The target is the DNA ligase D 3'-phosphoesterase domain-containing protein, and the sequence shown may be a single domain of it.

Target sequence: MTLKEYKKKRKFKKTPEPPPSVAKKARTAMAKKIFVVQKHFARNLHYDFRLEMYGVLKSWAVPKGVPEKPGIKHLAVMVEDHPLEYANFSGVIPQGEYGAGLVEIWDKGTYEMVEATEKAYKIMMHGKILKGEYVLFNFKNDKNWLLFKTKI

Starting minibinder, 80 residues: SVTPQELYEMIAYALIDLAGDMIAEQQEIRDRGEETPQGDADFKDVVEGLAEVLEEAVKSPNLRPRAEAMRQKIKDALAQ

Co-folded model of the target and the binder:
């Protein structure tokens, strides 16, 4: 997905969410990439897990939250890409708008891509809460992924 | 570090666990009378995908009994 879907789903005069923007400076390949996890008190409470890739936040909804310990495995559902500025967003999305509800930043930090394949990302997380090696594995189409921690 | 075979097995066990959890949760939703057409469709989409991936997992002797058992549980859940 691209920022086109992000923009299509939102009315920026009616929501505090940032409009899509072009990055003002290209980030180098060696720059540390950011991640954010946002707790979203929507109709169905979930967590949004977002990784900076290709100048956007690649994003997954994780209904049960990102696992904090090895041995816990959760479904992650890929959603539309978000602009990088969204990593700093918290606030209330008004009722009647797409994704209405309270959004809180639950964790934030940097990550490194340890290994990437067509279906999997192995990443090293450096958050306040999420630390260590994690795997995101796409098991069906672009939408359905498995998220889990591999080791401390 | 984790070898490729160890990672494959970790992923397979994780998918088996995920399927079991989803089936149990769907049964709880059904028991409460809270099923919705969209929720049922989402459930079916995900567990069908898990069953497809687990067909490949049966090639591993260590995983085969669990993968086969979970594939049957998925089949039973989809028949409801």
């Amino acid at each position: 997905m691209t920022l086109k879907e992000y923009k299509k789903k939102r009315k920026f005069k009616k929501t505090p969410e940032p409009p899509p923007s072009v990055a003002k400076k290209a980030r180098t390949a060696m720059a540390k990439k950011i991640f954010v996890v946002q707790k979203h008190f929507a109709r169905n409470l979930h967590y949004d897990f977002r990784l900076e890739m290709y100048g956007v936040l690649k994003s997954w909804a994780v209904p049960k939250g990102v696992p904090e310990k090895p041995g816990i495995k959760h479904l992650a559902v890929m959603v539309e890409d978000h602009p990088l500025e969204y990593a700093n967003f918290s606030g209330v999305i008004p009722q009647g708008e797409y994704g209405a509800g309270l959004v809180e930043i639950w964790d934030k930090g940097t990550y490194e891509m340890v290994e990437a394949t067509e279906k999997a990302y192995k990443i090293m997380m450096h958050g306040k809460i999420l630390k260590g090696e994690y795997v995101l594995f796409n098991f069906k189409n672009d939408k359905n992924w498995l998220l889990f921690k591999t080791k401390i | 570090s984790v070898t490729p075979q160890e990672l494959y097995e970790m992923i397979a066990y994780a998918l088996i666990d995920l399927a079991g959890d989803m089936i149990a949760e769907q049964q709880e939703i059904r028991d409460r009378g809270e099923e919705t057409p969209q929720g049922d469709a989402d459930f079916k989409d995900v567990v069908e995908g898990l069953a497809e991936v687990l067909e490949e997992a049966v090639k591993s002797p260590n995983l085969r009994p669990r993968a086969e058992a979970m594939r049957q549980k998925i089949k039973d859940a989809l028949a409801q």

Every structure and binding effect described here is a computer prediction, not a measurement.

## Candidate 1: Leu15 to Arg

Leu15, in the binder's first helix, rests against the target's Phe139 and Leu146. With arginine in its place, the candidate ranks worse than the parent sequence, meaning the best design so far, and the replacement is dropped. No reliable bound arrangement is predicted, so there are no new contacts to inspect. A likely reason is that a charged group must give up water to sit among these hydrophobic residues, which offer little in return.

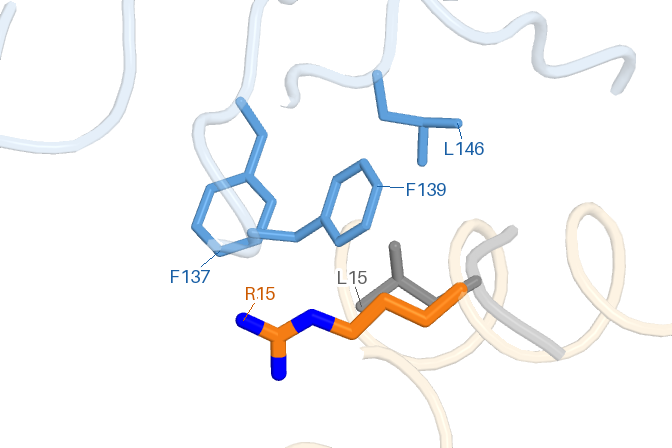
Leu15 to Arg, with the old side chain in gray, the new one in orange, and the target's Phe137, Phe139 and Leu146 in blue. Each close-up shows one of several predicted models, with close polar atoms joined by dashes; the description keeps to bonds found in a majority of the models.

## Candidate 2: Leu18 to Ile

About one turn along the same helix, Leu18 touches the target's Leu75, Phe139 and Leu146. Isoleucine here is predicted to impair binding, and leucine stays. The binder can no longer be placed on the target with confidence. Both residues are hydrophobic and equal in size, so shape probably matters: isoleucine branches closer to the backbone and may not fill the same space.

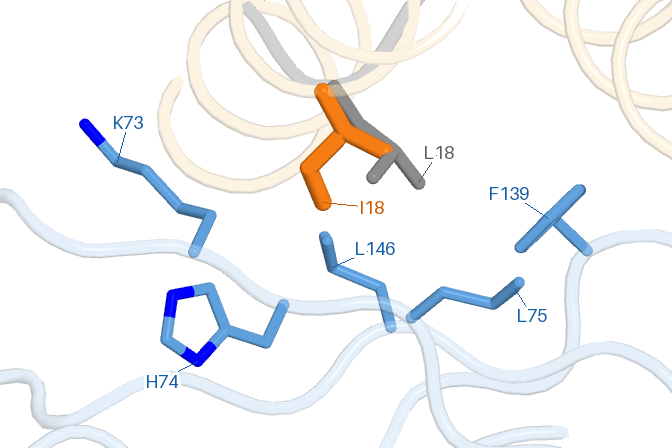
Leu18 to Ile, overlaid on the parent's pose, with target residues Lys73, His74, Leu75, Phe139 and Leu146.

## Candidate 3: Ile11 to Lys

Ile11 of the first helix lies against the aromatic rings of the target's Phe137 and Phe148. The lysine candidate ranks worse and is set aside. Its position on the target is uncertain, but a flexible, charged side chain is plausibly a poor substitute for a compact hydrocarbon on these rings.

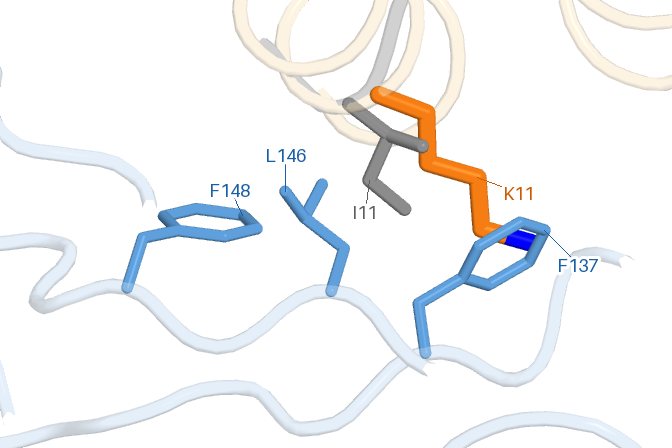
Ile11 to Lys, superimposed on the parent's pose, beside the target's Phe137, Leu146 and Phe148.

## Candidate 4: Leu63 to Val

Leu63 belongs to the binder's third helix and makes no consistent contact with the target. Shortening it to valine leaves the ranking about the same, so the parent sequence stands. Valine does not engage the target either. Elsewhere, the binder's Met10 loses contact with the target's Phe148, at no evident cost.

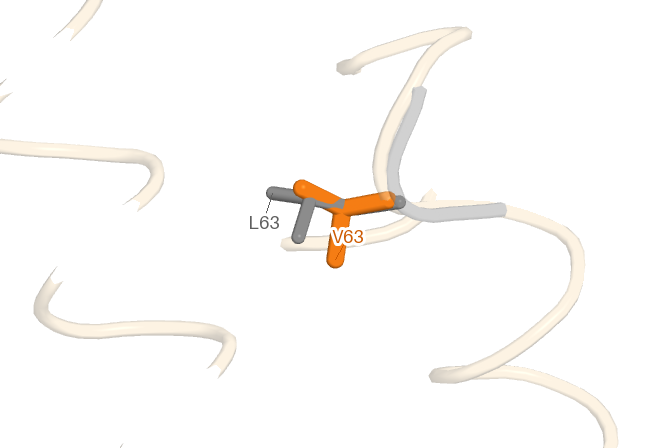
Leu63 to Val, with no target residue near enough to show.

## Candidate 5: Leu15 to Pro

Proline now takes the place of Leu15, the first-helix residue that meets the target's Phe139 and Leu146. This replacement is predicted to impair binding and is not kept. No dependable model of the complex emerges. Proline lacks the backbone hydrogen that a helix uses for hydrogen bonding, so it may distort the helix as well as remove leucine's packing.

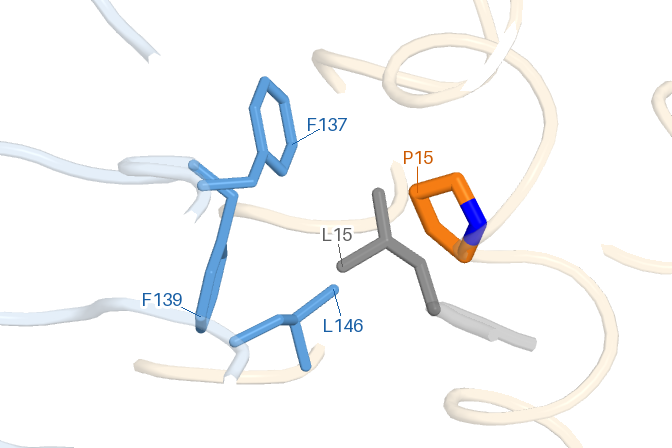
Leu15 to Pro, shown with the target's Phe137, Phe139 and Leu146.

## Candidate 6: Ser1 to Gln

Ser1, in the loop that begins the binder, only grazes the target's Lys151. With glutamine the candidate ranks about level with the parent sequence, which is retained. The new residue brushes the target's Ile152 instead, and the binder's Leu18 loses contact with the target's Leu75. Such glancing contacts between chain ends probably contribute little.

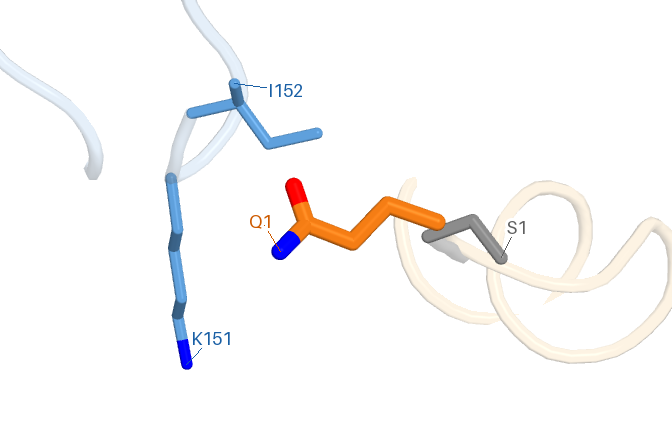
Ser1 to Gln, near the target's Lys151 and Ile152.

## Candidate 7: Leu15 to Lys

This replacement puts lysine where the binder's Leu15 covers the target's Phe139 and Leu146. The result ranks worse, leaving the parent sequence in place, and the prediction does not settle on a trustworthy complex. As with arginine, the hydrocarbon stem of the side chain apparently cannot make up for a charged tip on a hydrophobic surface.

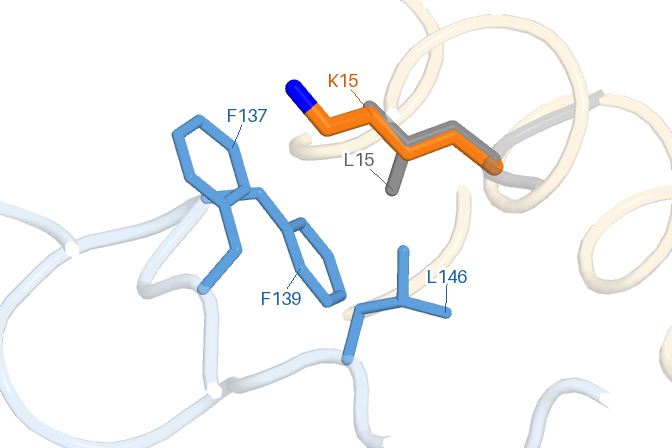
Leu15 to Lys, overlaid on the parent's pose, with target residues Phe137, Phe139 and Leu146.

## Candidate 8: Val46 to Arg

Val46 sits in the binder's second helix, where it contacts the target's Leu75 and Phe139. The arginine candidate ranks far better and becomes the parent sequence.

Arg46 keeps both contacts, and it also lies against the target's Asn144 and forms a hydrogen bond with it. Next door, the binder's Asp45 gains a hydrogen bond to the target's Asn141. The likely advantage is reach: this position borders both hydrophobic and polar residues, so a longer side chain can cover the former while extending to a polar partner that valine cannot use.

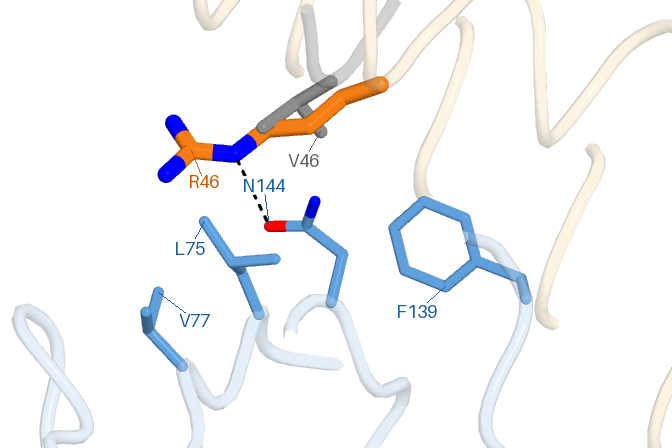
Val46 to Arg, among the target's Leu75, Val77, Phe139 and Asn144.

## Candidate 9: Ile11 to Val

In the new parent sequence, the binder's Ile11 touches the target's Val135, Phe137 and Phe148. Trimming it to valine is predicted to impair binding, so isoleucine remains. Val11 holds on to Phe137 alone. Valine is still hydrophobic but one carbon smaller, which suggests that this position needs enough bulk to span the patch.

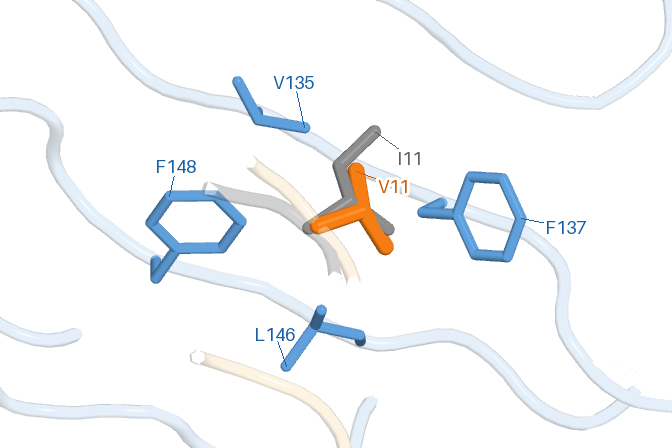
Ile11 to Val, with the target's Val135, Phe137, Leu146 and Phe148.

## Candidate 10: Ala12 to Met

Ala12, in the first helix, has no lasting contact with the target. Methionine here ranks better and joins Arg46 in the parent sequence. Met12 makes no regular target contact either, so the contacts do not explain the gain. An effect on the binder's own packing is one possibility.

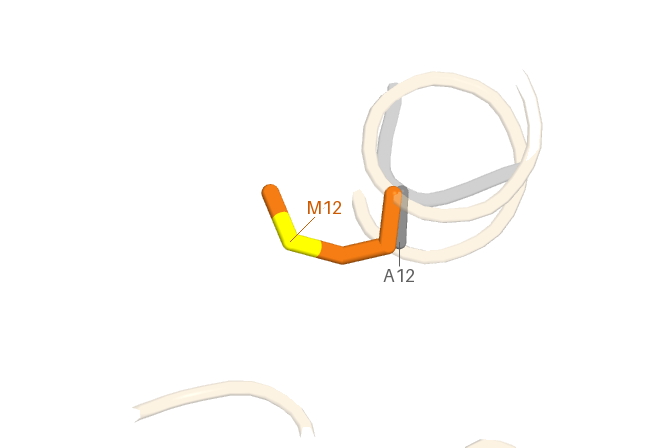
Ala12 to Met, with no target residue within drawing distance.

## Candidate 11: Leu15 to Gln

The binder's Leu15 now sits against the target's Phe137 as well as Phe139 and Leu146. Exchanging it for glutamine gives a candidate that ranks far worse and is discarded. No convincing bound structure is found. Glutamine is neutral and comfortable in helices, so charge and helix distortion cannot be the whole story at this position. The loss of leucine's hydrophobic bulk is the likeliest cause shared with arginine, proline and lysine.

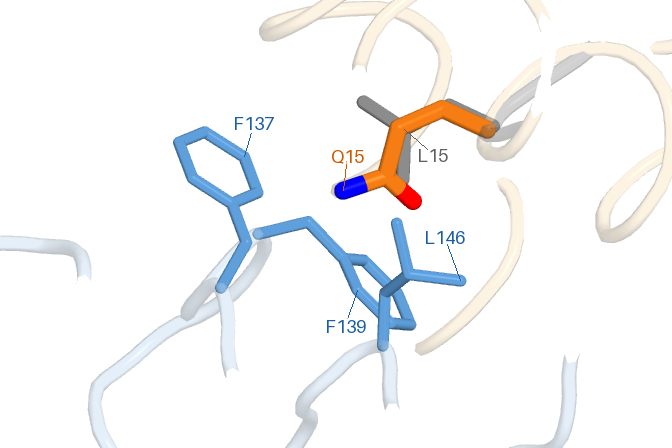
Leu15 to Gln, placed on the parent's pose, next to the target's Phe137, Phe139 and Leu146.

## Candidate 12: Ser1 to Gln

Glutamine replaces the binder's first residue again, this time in a parent sequence where Ser1 has no stable contact with the target. Predicted binding is essentially unchanged, and serine stays. Gln1 finds no steady partner either, consistent with a chain end that plays little part in the interface.

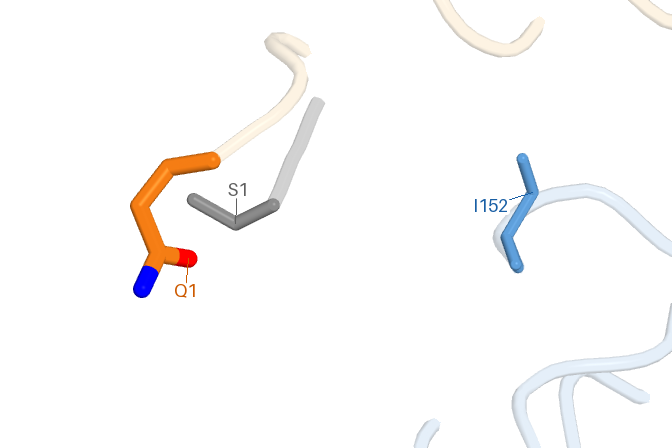
Ser1 to Gln, shown with the target's Ile152.

## Candidate 13: Leu50 to Met

Leu50, one turn beyond Arg46 in the second helix, leans on the target's Phe139. Methionine is predicted to improve binding, and it is carried forward with Met12 and Arg46.

Met50 touches the same ring, but contacts shift around it. The binder's Met12 now reaches the target's Phe137, while the binder's Leu15, Leu18 and Met22 lose their contacts with the target's Phe137, Phe139 and Leu75, respectively. The unbranched, flexible methionine may let the helices settle into a better fit, though this mix of gains and losses gives no clear explanation.

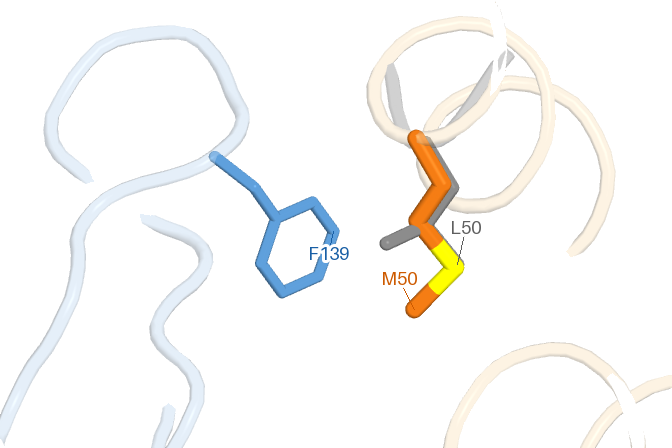
Leu50 to Met, beside the target's Phe139.

## Candidate 14: Ile11 to Lys

Lysine returns to binder position 11, where isoleucine spans the target's Val135, Phe137 and Phe148. Against the current parent sequence it ranks far worse and is rejected.

Lys11 retains only the Phe137 contact, and the second helix is affected too. The binder's Asp45, Arg46 and Val53 lose their packing against the target's Lys140, Phe139 and Phe137, respectively, and Asp45 comes close to the like-charged Asp142 of the target. Taken with the valine result, this suggests that full hydrophobic coverage at position 11 helps seat the binder.

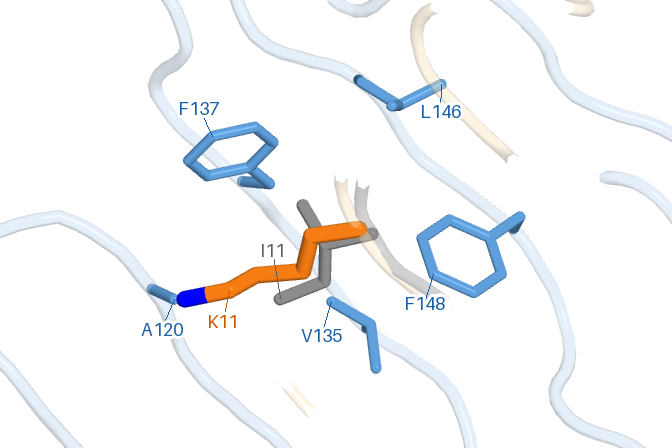
Ile11 to Lys, with target residues Ala120, Val135, Phe137, Leu146 and Phe148.

## Candidate 15: Arg46 to Gln

The binder's Arg46 lies along the target's Leu75, Phe139 and Asn144, forming a hydrogen bond with the last. Glutamine ranks about the same, and arginine is kept. Gln46 reproduces all of these interactions, although the binder's Asp45 stops packing against the target's Lys140. The earlier gain over valine therefore probably comes from length and hydrogen bonding, with no need for a positive charge.

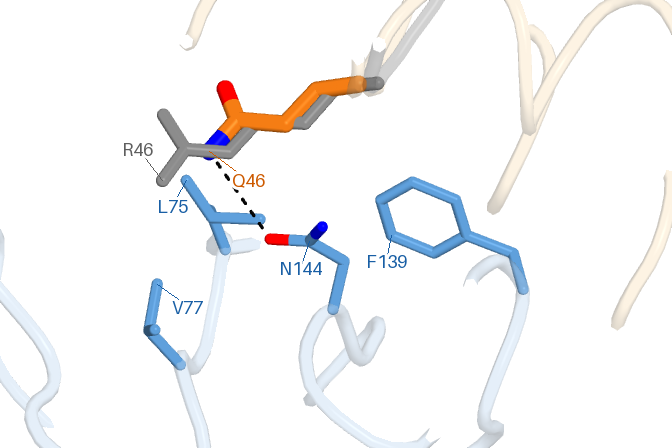
Arg46 to Gln, surrounded by the target's Leu75, Val77, Phe139 and Asn144.

## Candidate 16: Asp45 to Thr

Asp45 of the second helix rests against the target's Lys140 and forms a salt bridge, a pairing of opposite charges, with it. Threonine makes no appreciable difference to the ranking and is not adopted. Thr45 still touches Lys140, but the salt bridge is gone. That pairing may be worth little overall, as is common when water competes for both charges.

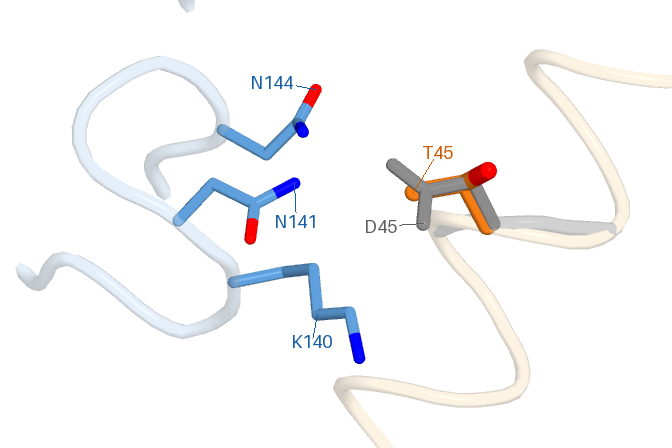
Asp45 to Thr, near the target's Lys140, Asn141 and Asn144.

## Candidate 17: Gly49 to Ile

Gly49, also in the second helix, makes only faint contact with the target's Phe139 and Lys140. Isoleucine is predicted to impair binding severely, so glycine remains. The modelled complex is too uncertain to supply contacts. Glycine has no side chain and probably lets the helix pass close to the target, where a bulky, branched residue would collide. A faint contact does not necessarily mean there is room to fill.

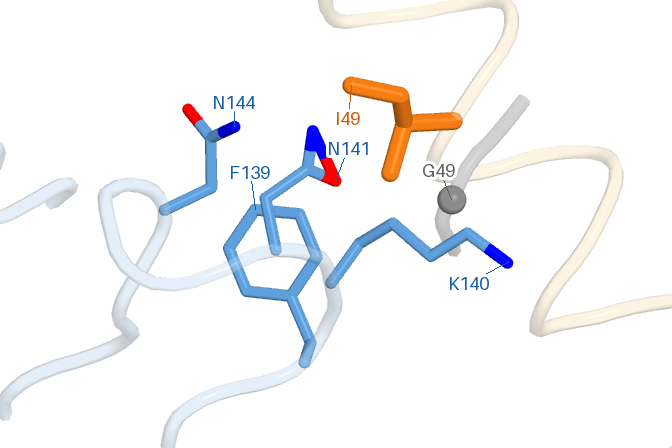
Gly49 to Ile, with the target's Phe139, Lys140, Asn141 and Asn144.

## Candidate 18: Leu63 to Ile

In the third helix, Leu63 still has no regular partner on the target. The isoleucine candidate ranks on a par with the parent sequence and does not displace it. Ile63 likewise stays out of the interface, which probably explains why this modest change is tolerated, as valine is.

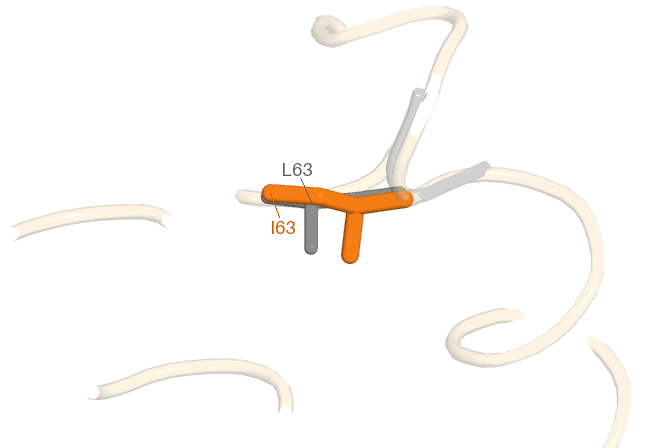
Leu63 to Ile, with no target residue close enough to appear.

## What the target wants from a binder

The best design overall carries Ala12 to Met, Val46 to Arg and Leu50 to Met. It ranks far better than the starting sequence, and its interface is predicted with confidence.

Final sequence: SVTPQELYEMIMYALIDLAGDMIAEQQEIRDRGEETPQGDADFKDRVEGMAEVLEEAVKSPNLRPRAEAMRQKIKDALAQ

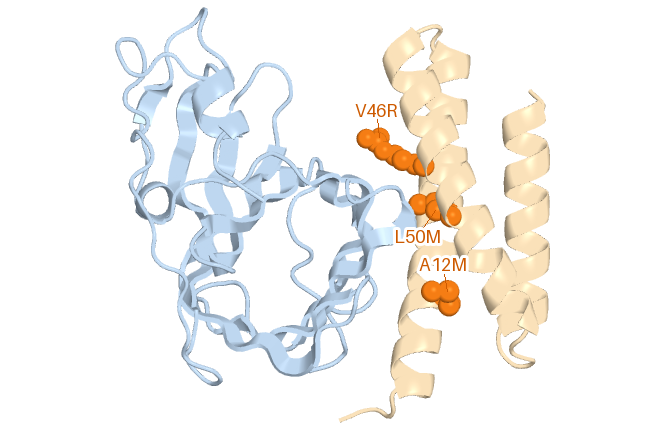
The whole final complex, with the target in pale blue, the binder in pale orange and the side chains that differ from the start as orange spheres.

The predictions favor two helices laid over the hydrophobic face of the target's strands, around Phe137, Phe139, Leu146 and Phe148. In the binder's first helix, they favor isoleucine at position 11 and leucine at positions 15 and 18, where size and shape seem to matter along with hydrophobicity. Met10 and Ala14 extend this surface. Methionine is preferred to alanine at position 12, although that gain appears before it makes any steady target contact.

In the second helix, the predictions favor a long side chain at position 46, arginine or glutamine, that can cover the target's Leu75 and Phe139 while hydrogen bonding to Asn144. They also favor keeping glycine at position 49 and placing methionine at position 50, with Val53 nearby on the target's Phe137 and Phe139.

Around this core, the binder's Asp17 and Glu25 pair with the target's Lys73 and Lys64, respectively, and its Asp45 and Glu52 with the target's Lys140. Of these acidic residues only Asp45 is varied, and its charge appears dispensable. Binder positions 1 and 63 are indifferent to the replacements tried.

The predictions argue against charged or polar residues or proline at position 15, a smaller or charged residue at position 11, branching near the backbone at position 18, and bulk at position 49.